# Side-chain replacements in a minibinder against a DUF3800 domain-containing protein

The target was a DUF3800 domain-containing protein from Streptomycetaceae.

Target sequence: MGMVMFVDETTSGDRGAGWGIEIAEERLALRELIRRRVFQEVAEYNARTPGVFQGLVQPEDTERVLNGYALRTPRRIDPEAQSELALKAFAGNGFLVLVGERQVTGLDEEIEPALGTEVTFLKLVPLVGG

Starting minibinder sequence: SSDIEKLKRLAELDAAHRNLVEQILVELEKEHTPEEREFIEEALEFIAEWVEKGIPISLYILTLFLKALATGKEEHRERFYRQKEAAEAAQ

Co-folded model of the target and the binder:
Amino acid sequence: MGMVMFVDETTSGDRGAGWGIEIAEERLALRELIRRRVFQEVAEYNARTPGVFQGLVQPEDTERVLNGYALRTPRRIDPEAQSELALKAFAGNGFLVLVGERQVTGLDEEIEPALGTEVTFLKLVPLVGG
Amino acid sequence: SSDIEKLKRLAELDAAHRNLVEQILVELEKEHTPEEREFIEEALEFIAEWVEKGIPISLYILTLFLKALATGKEEHRERFYRQKEAAEAAQ
């Protein structure tokens, strides 16, 4: 059991900052590691206060309310569906996964998260404005 | 050069390869130090050789090439060489 650091990188630069997640297993498949990241992201999004934007200027697709602007179509995300999308993106080379410096290429490949293990999600995204 | 033409062939494989190759080509047009030019020659020779032999080049190796070019950092050149060595050993 230990703290595993999730770090995001892009092709254009380093993203040194990351976040830790507790993983109790001594081994788990990459598929499960990706699933856990996605479930946490979805839980954080779904737990946000529905969007009331407190600013001077009204954004598009909002209605003025007493203390700001309310989003017209708030949506919750299904974490199971989102996880399946992430696994599909991995299979299509949308991102790479590195454990330390080793690329893990298979969803069924087991990872041993030791204390201080760094897992990098390297996003293969084109630079905008190219 | 013929090495650059072989690099360009990787762009035809899929969107991820195309995106990386396009960015690499942009970075190659910039001015480089003598150390960076030596790295570039070695990296292109490796890539071209593997393309010609039909050996797949990992997206990670291509990413490290791009990062080394875009940042100029020795760290990314070192990571590129480690991955190149690992790939060669696996052959």

All structures and effects on binding described here were predicted by computation, and none was measured.

## 1. Mutant N19D

With N19D applied to the starting design, predicted binding was enhanced. In binder helix 2, N19 had only grazed target P126, whereas D19 lay against both P126 and L127. Binder E22 also reached target L127, although binder D14 lost its hydrogen bond to target N93 and binder R79 approached the like-charged target R15. Closer packing along this nonpolar target loop may have mattered more than the new charge. The replacement was carried forward.

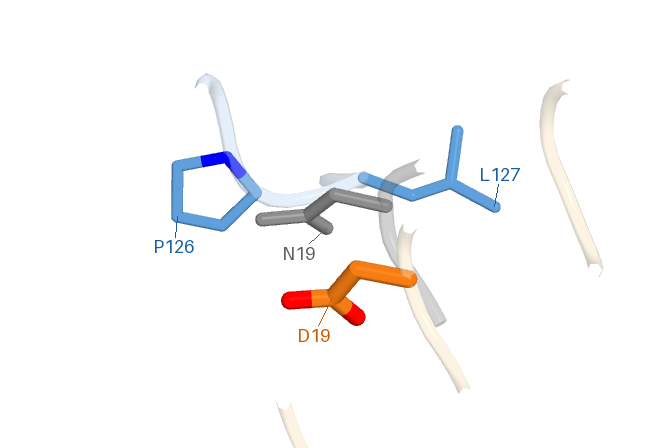
N19D beside target P126 and L127, with the old side chain in gray, the new one in orange and target residues in blue. Only one of the repeated predictions is pictured each time, with dashes for its possible hydrogen bonds; the description keeps to bonds found in a majority of the models.

## 2. Mutant E22R/Q83N

With E22R and Q83N, computed binding fell far below that of the best design so far. Binder R22 kept the contact with target L127 and added a hydrogen bond to the backbone of target G130. In binder helix 5, however, N83 lost the hydrogen bond that Q83 had made to the backbone of target E101. Asparagine is one methylene shorter and plausibly could not reach, though the two effects were not separated. Neither replacement was kept.

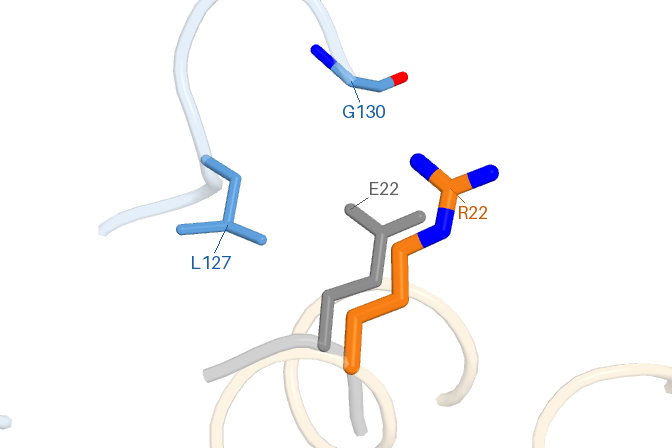
E22R with target L127 and G130.

## 3. Mutant D14S/R79M

Together, D14S and R79M were predicted to weaken binding. The first removed a marginal contact with target N93. The second relieved the proximity to target R15 but sacrificed a salt bridge to target E9. Binder K67 and Q83 also lost their hydrogen bonds to the target backbone, while binder Y60 gained one at target E101. The polar losses probably outweighed the gains, and the pair was discarded.

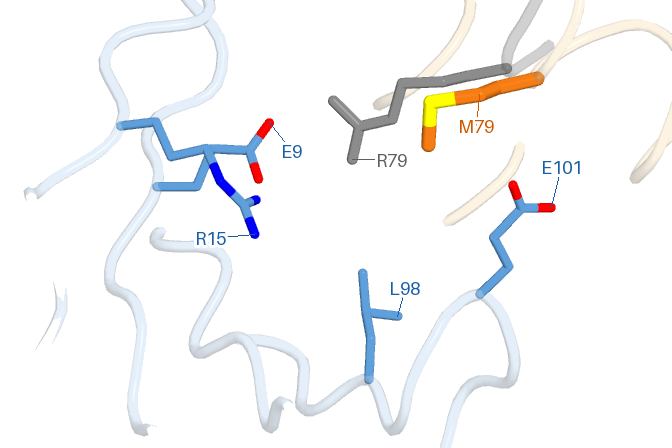
R79M with target E9, R15, L98 and E101.

## 4. Mutant K6Y/Q83N

K6Y with Q83N marked a large predicted regression from the best design so far. Binder position 6, in helix 1, had no stable target contact as either residue, while binder N83 again lacked the hydrogen bond to the backbone of target E101. Two severe declines sharing Q83N pointed to that bond as the likely cause. The design carrying only N19D remained the best so far.

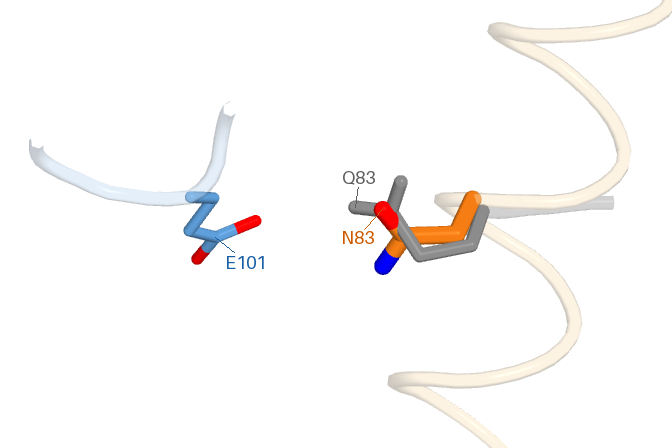
Q83N with target E101.

## 5. Mutant Y60W

With Y60W applied, modelled binding was reduced. In binder helix 4, tryptophan rested on the same target residues as tyrosine had, L98, Q103 and L122, and binder A16 gained a contact with target N93. The contacts did not explain the decline, although the bulkier ring may have fitted this surface less well. Tyrosine was retained.

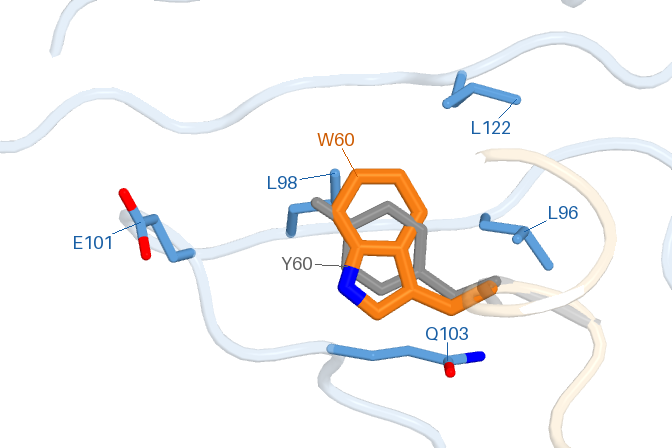
Y60W with target L96, L98, E101, Q103 and L122.

## 6. Mutant L59S/Q83F

When L59S and Q83F were combined, predicted binding dropped sharply. The mutant could not be placed reliably on the target, so its contacts were unknown. Previously, binder L59 had sat against target N93 and L96, and binder Q83 had bonded to the backbone of target E101. Serine offers little nonpolar surface and a phenylalanine side chain cannot make that bond, so either could have contributed. Both were rejected.

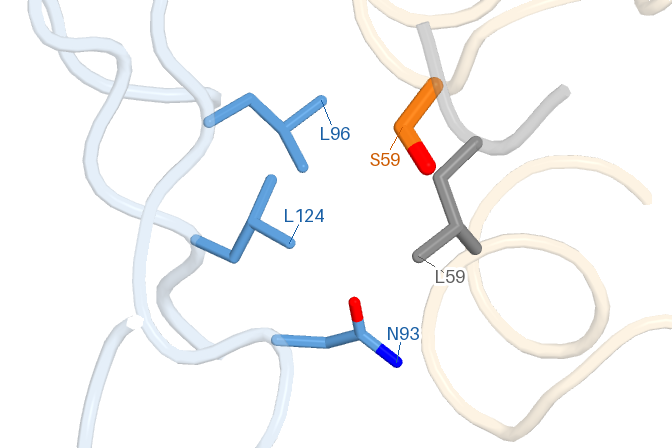
L59S with target N93, L96 and L124.

## 7. Mutant D19N/K67M

D19N and K67M were jointly predicted to strengthen binding. Restoring binder N19 gave up the packing against target P126 and L127. In binder helix 4, M67 lost the lysine's salt bridge to target E9 and its hydrogen bonds to the backbone of target T10 and G13, but stayed against target E9 and T11 and reached L122. Binder A16 and T63 gained contacts with target N93 and L124, respectively.

Burying a charge is costly, so methionine may have suited this partly nonpolar site better, although its effect was not isolated. This mutant became the best design so far.

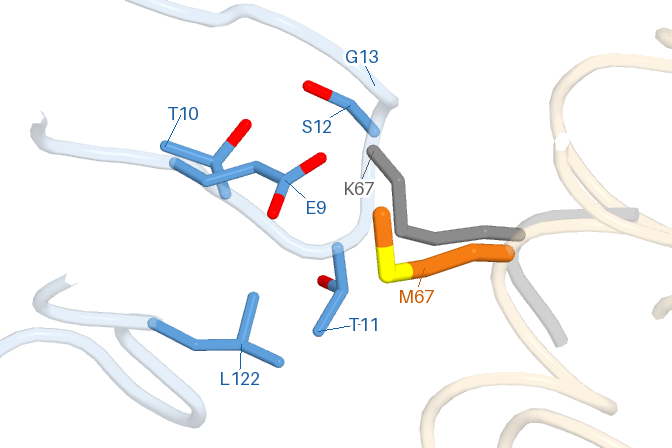
K67M with target E9, T10, T11, S12, G13 and L122.

## 8. Mutant D14L/Q83F

D14L with Q83F represented a large setback in computed binding. Neither new side chain engaged the target consistently, so both the faint contact with target N93 and the hydrogen bond to the backbone of target E101 disappeared. The lost bond was the likelier cause, given the other mutants at binder position 83. Separation of binder R79 from target R15 did not compensate, and the pair was dropped.

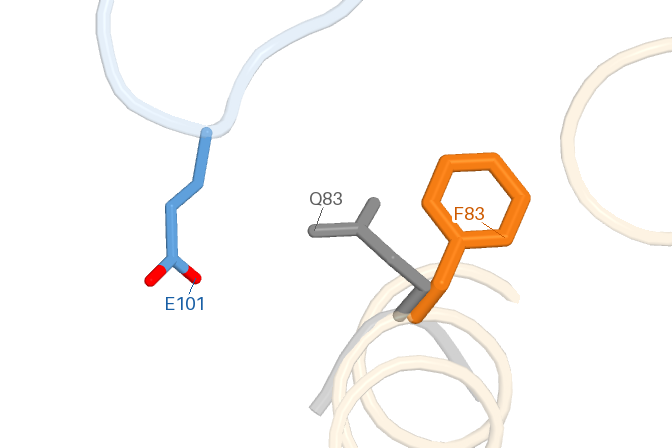
Q83F with target E101.

## 9. Mutant L59F/R79E

With L59F and R79E applied, expected binding was greatly reduced, and no reliable bound arrangement emerged. Phenylalanine may have been too large for the place that binder L59 occupied beside target N93 and L96. Alternatively, the charge reversal at binder position 79 may have turned a salt bridge with target E9 into a repulsion. Neither replacement was adopted.

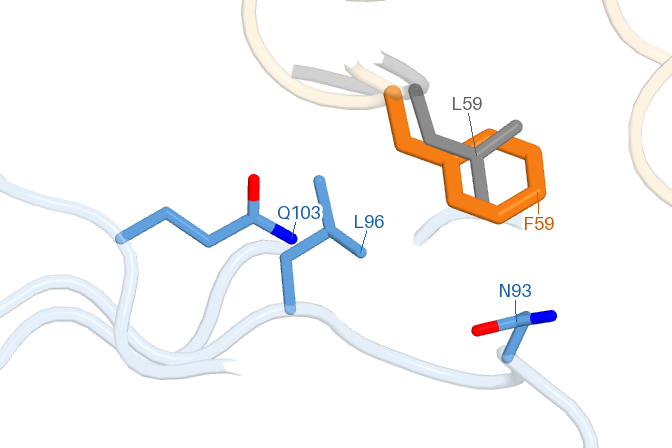
L59F, with the mutant laid onto the earlier design's pose, beside target N93, L96 and Q103.

## 10. Mutant R82Y/Q83K

With R82Y and Q83K, predicted binding went down steeply. Both original binder residues had held target E101, R82 through a salt bridge and Q83 through a backbone hydrogen bond. Binder Y82 made no lasting contact, and K83 only brushed the glutamate. Moving the positive charge along by one position apparently could not reproduce that double hold, and the mutant was set aside.

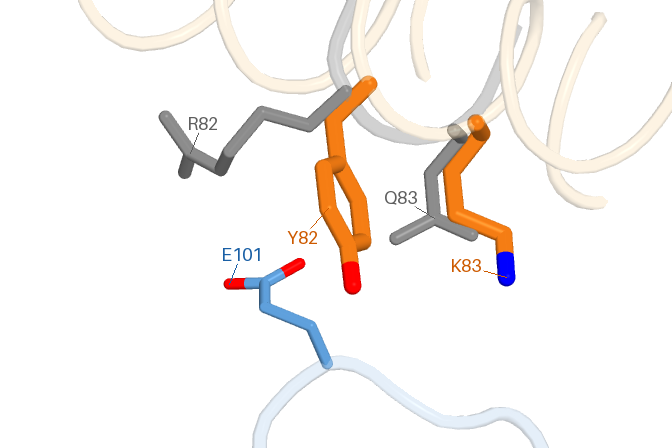
Q83K and R82Y with target E101.

## 11. Mutant L20I/T63A

The combination of L20I and T63A was expected to strengthen binding. Binder L20 had no persistent contact in the best design so far, whereas I20 settled against target L124. Binder T63 had lain against target L122 and L124, which the smaller A63 only skimmed. Binder Y60 shifted its packing from target L122 to E101, and binder A16 and L59 lost contact with target N93 and L96, respectively.

Alanine may have made room for isoleucine to meet the target, but neither could be credited alone. Both were carried forward.

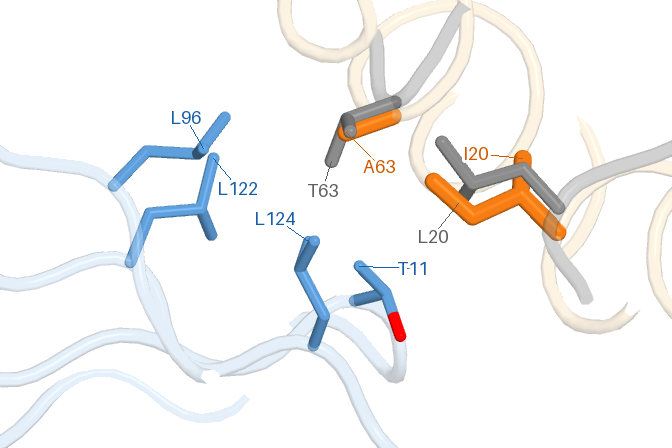
T63A and L20I with target T11, L96, L122 and L124.

## 12. Mutant E22I

E22I brought essentially no predicted change from the best design so far. Binder positions 22 and 23 both lost contact with target L127, and binder R79 no longer lay near target R15. Either these changes offset one another or the packing at that end of the target loop contributed little. Glutamate was retained.

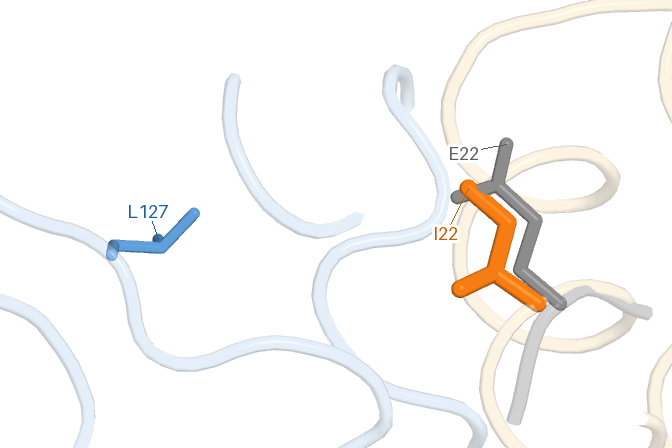
E22I with target L127.

## 13. Mutant E22V

With E22V applied, modelled binding was roughly maintained. Valine preserved the contact with target L127, and binder L59 regained target L96. A nonpolar side chain might seem a better partner for leucine, but neither valine nor isoleucine offered an advantage, suggesting a tolerant position. The replacement was not kept.

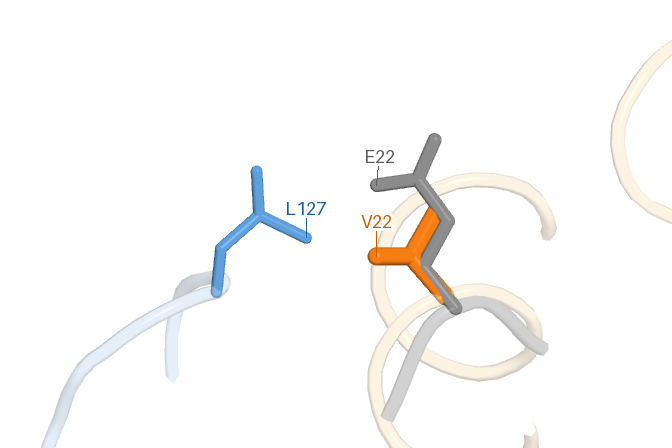
E22V with target L127.

## 14. Mutant V26A

After V26A, computed binding stayed about level. Neither side chain at this position in binder helix 2 made regular contact with the target. Binder I20 and Q23 lost their packing against target L124 and L127, respectively, while binder A16 gained target N93. These contacts seemed exchangeable at little cost, and the best design so far stood.

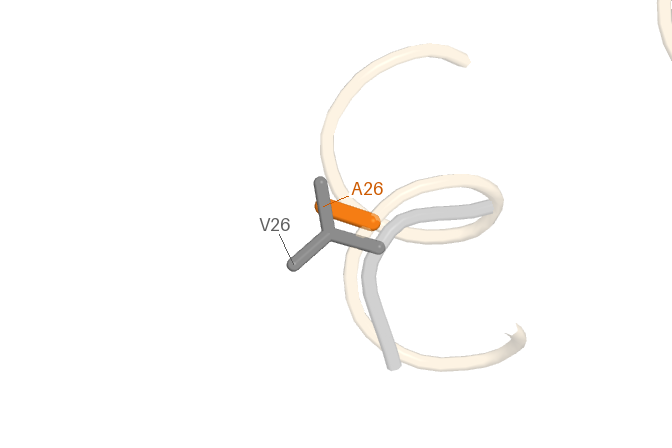
V26A, with no target residue close enough to be drawn.

## 15. Mutant L69I/H76Y

L69I and H76Y together were predicted to weaken binding. Binder position 69 did not engage the target before or after. In binder helix 5, H76 had scarcely met target E9, whereas Y76 formed a hydrogen bond to the backbone of target G13. Meanwhile, binder Y60 traded its packing and backbone hydrogen bond at target E101 for contact with L122, and binder L66 left target T11. The new bond may have come at the expense of more useful contacts, and the pair was discarded.

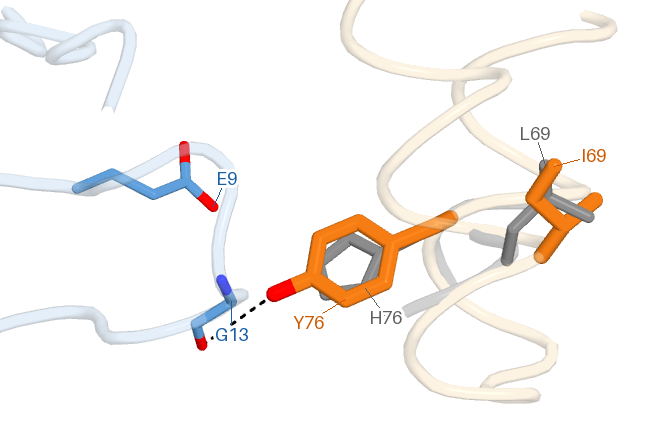
H76Y and L69I with target E9 and G13.

## 16. Mutant N19D/E45K

N19D with E45K amounted to no appreciable change in predicted binding. Binder position 45, in helix 3, had no stable target contact as either residue, and binder L59 regained target L96. Binder D19 only grazed target L127, without the closer packing seen in the first mutant, so its earlier benefit probably depended on the surrounding sequence. Neither replacement was carried forward.

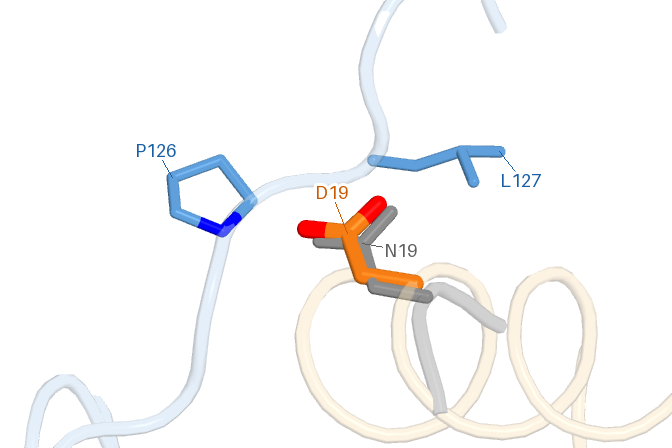
N19D with target P126 and L127.

## 17. Mutant M67L

With M67L applied, expected binding was about the same. Binder L67 kept the contact with target T11 but lacked those that methionine had made with target E9 and L122. Nonpolar character near the threonine may therefore have mattered more than reach. Methionine stayed in place.

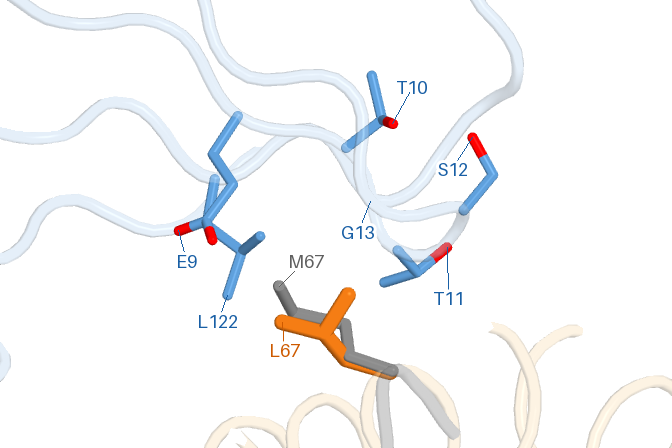
M67L with target E9, T10, T11, S12, G13 and L122.

## 18. Mutant A15P/H76Y

With A15P and H76Y, modelled binding went down. Binder position 15 made no consistent contact as either residue, and binder Y76 now formed a hydrogen bond to target E9. Binder Y60 again lost its packing and backbone hydrogen bond at target E101, this time gaining target L96 and L122. The recurrence implicated H76Y, although an effect of proline on binder helix 2 could not be excluded. The pair was not kept.

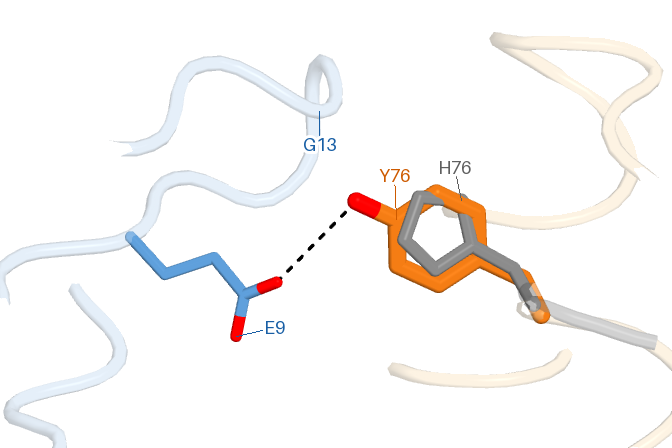
H76Y with target E9 and G13.

## The best design and what the target favored

The best design overall was mutant 11, which differed from the start by L20I, T63A and K67M. It was predicted to bind far better than the starting design, and its interface was modelled with confidence.

Final sequence: SSDIEKLKRLAELDAAHRNIVEQILVELEKEHTPEEREFIEEALEFIAEWVEKGIPISLYILALFLMALATGKEEHRERFYRQKEAAEAAQ

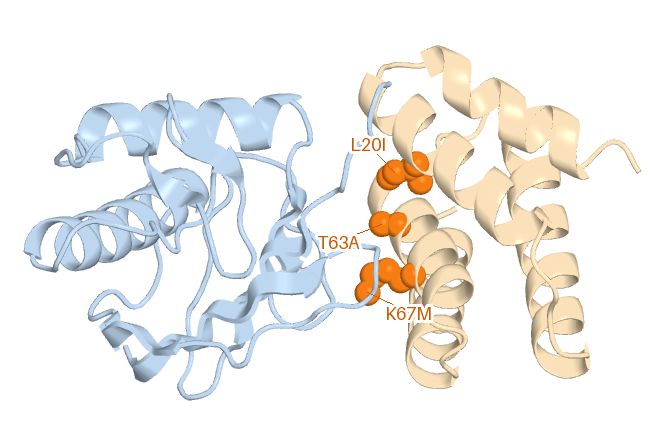
The whole final complex, with the target in pale blue, the binder in pale orange and the side chains that differ from the start as orange spheres.

The predictions most consistently favored a polar hold on target E101, with binder R82 pairing with its charge and binder Q83 and Y60 bonding to its backbone. Every mutant that exchanged Q83 for asparagine, phenylalanine or lysine fared far worse, although each carried a second replacement. Arginine also appeared preferable at binder position 79, where it paired with target E9 despite the nearby target R15.

Around these anchors, the predictions favored closely fitting, largely nonpolar side chains. Binder helix 4 placed L59 against target N93, the Y60 ring against target L98 and Q103, and L66 and M67 against target T11, with leucine serving about as well at position 67. A small alanine at binder position 63 worked in combination with I20, which met target L124. Binder E22 and Q23 lined the target loop around L127, where position 22 tolerated nonpolar substitutes.

The predictions argued against tryptophan at binder position 60 and against disturbing R79, R82 or Q83. On the evidence of paired replacements, they also disfavored serine or phenylalanine at binder position 59 and tyrosine at 76. New hydrogen bonds at binder positions 22 and 76 did not rescue predicted binding when the hold on target E101 loosened.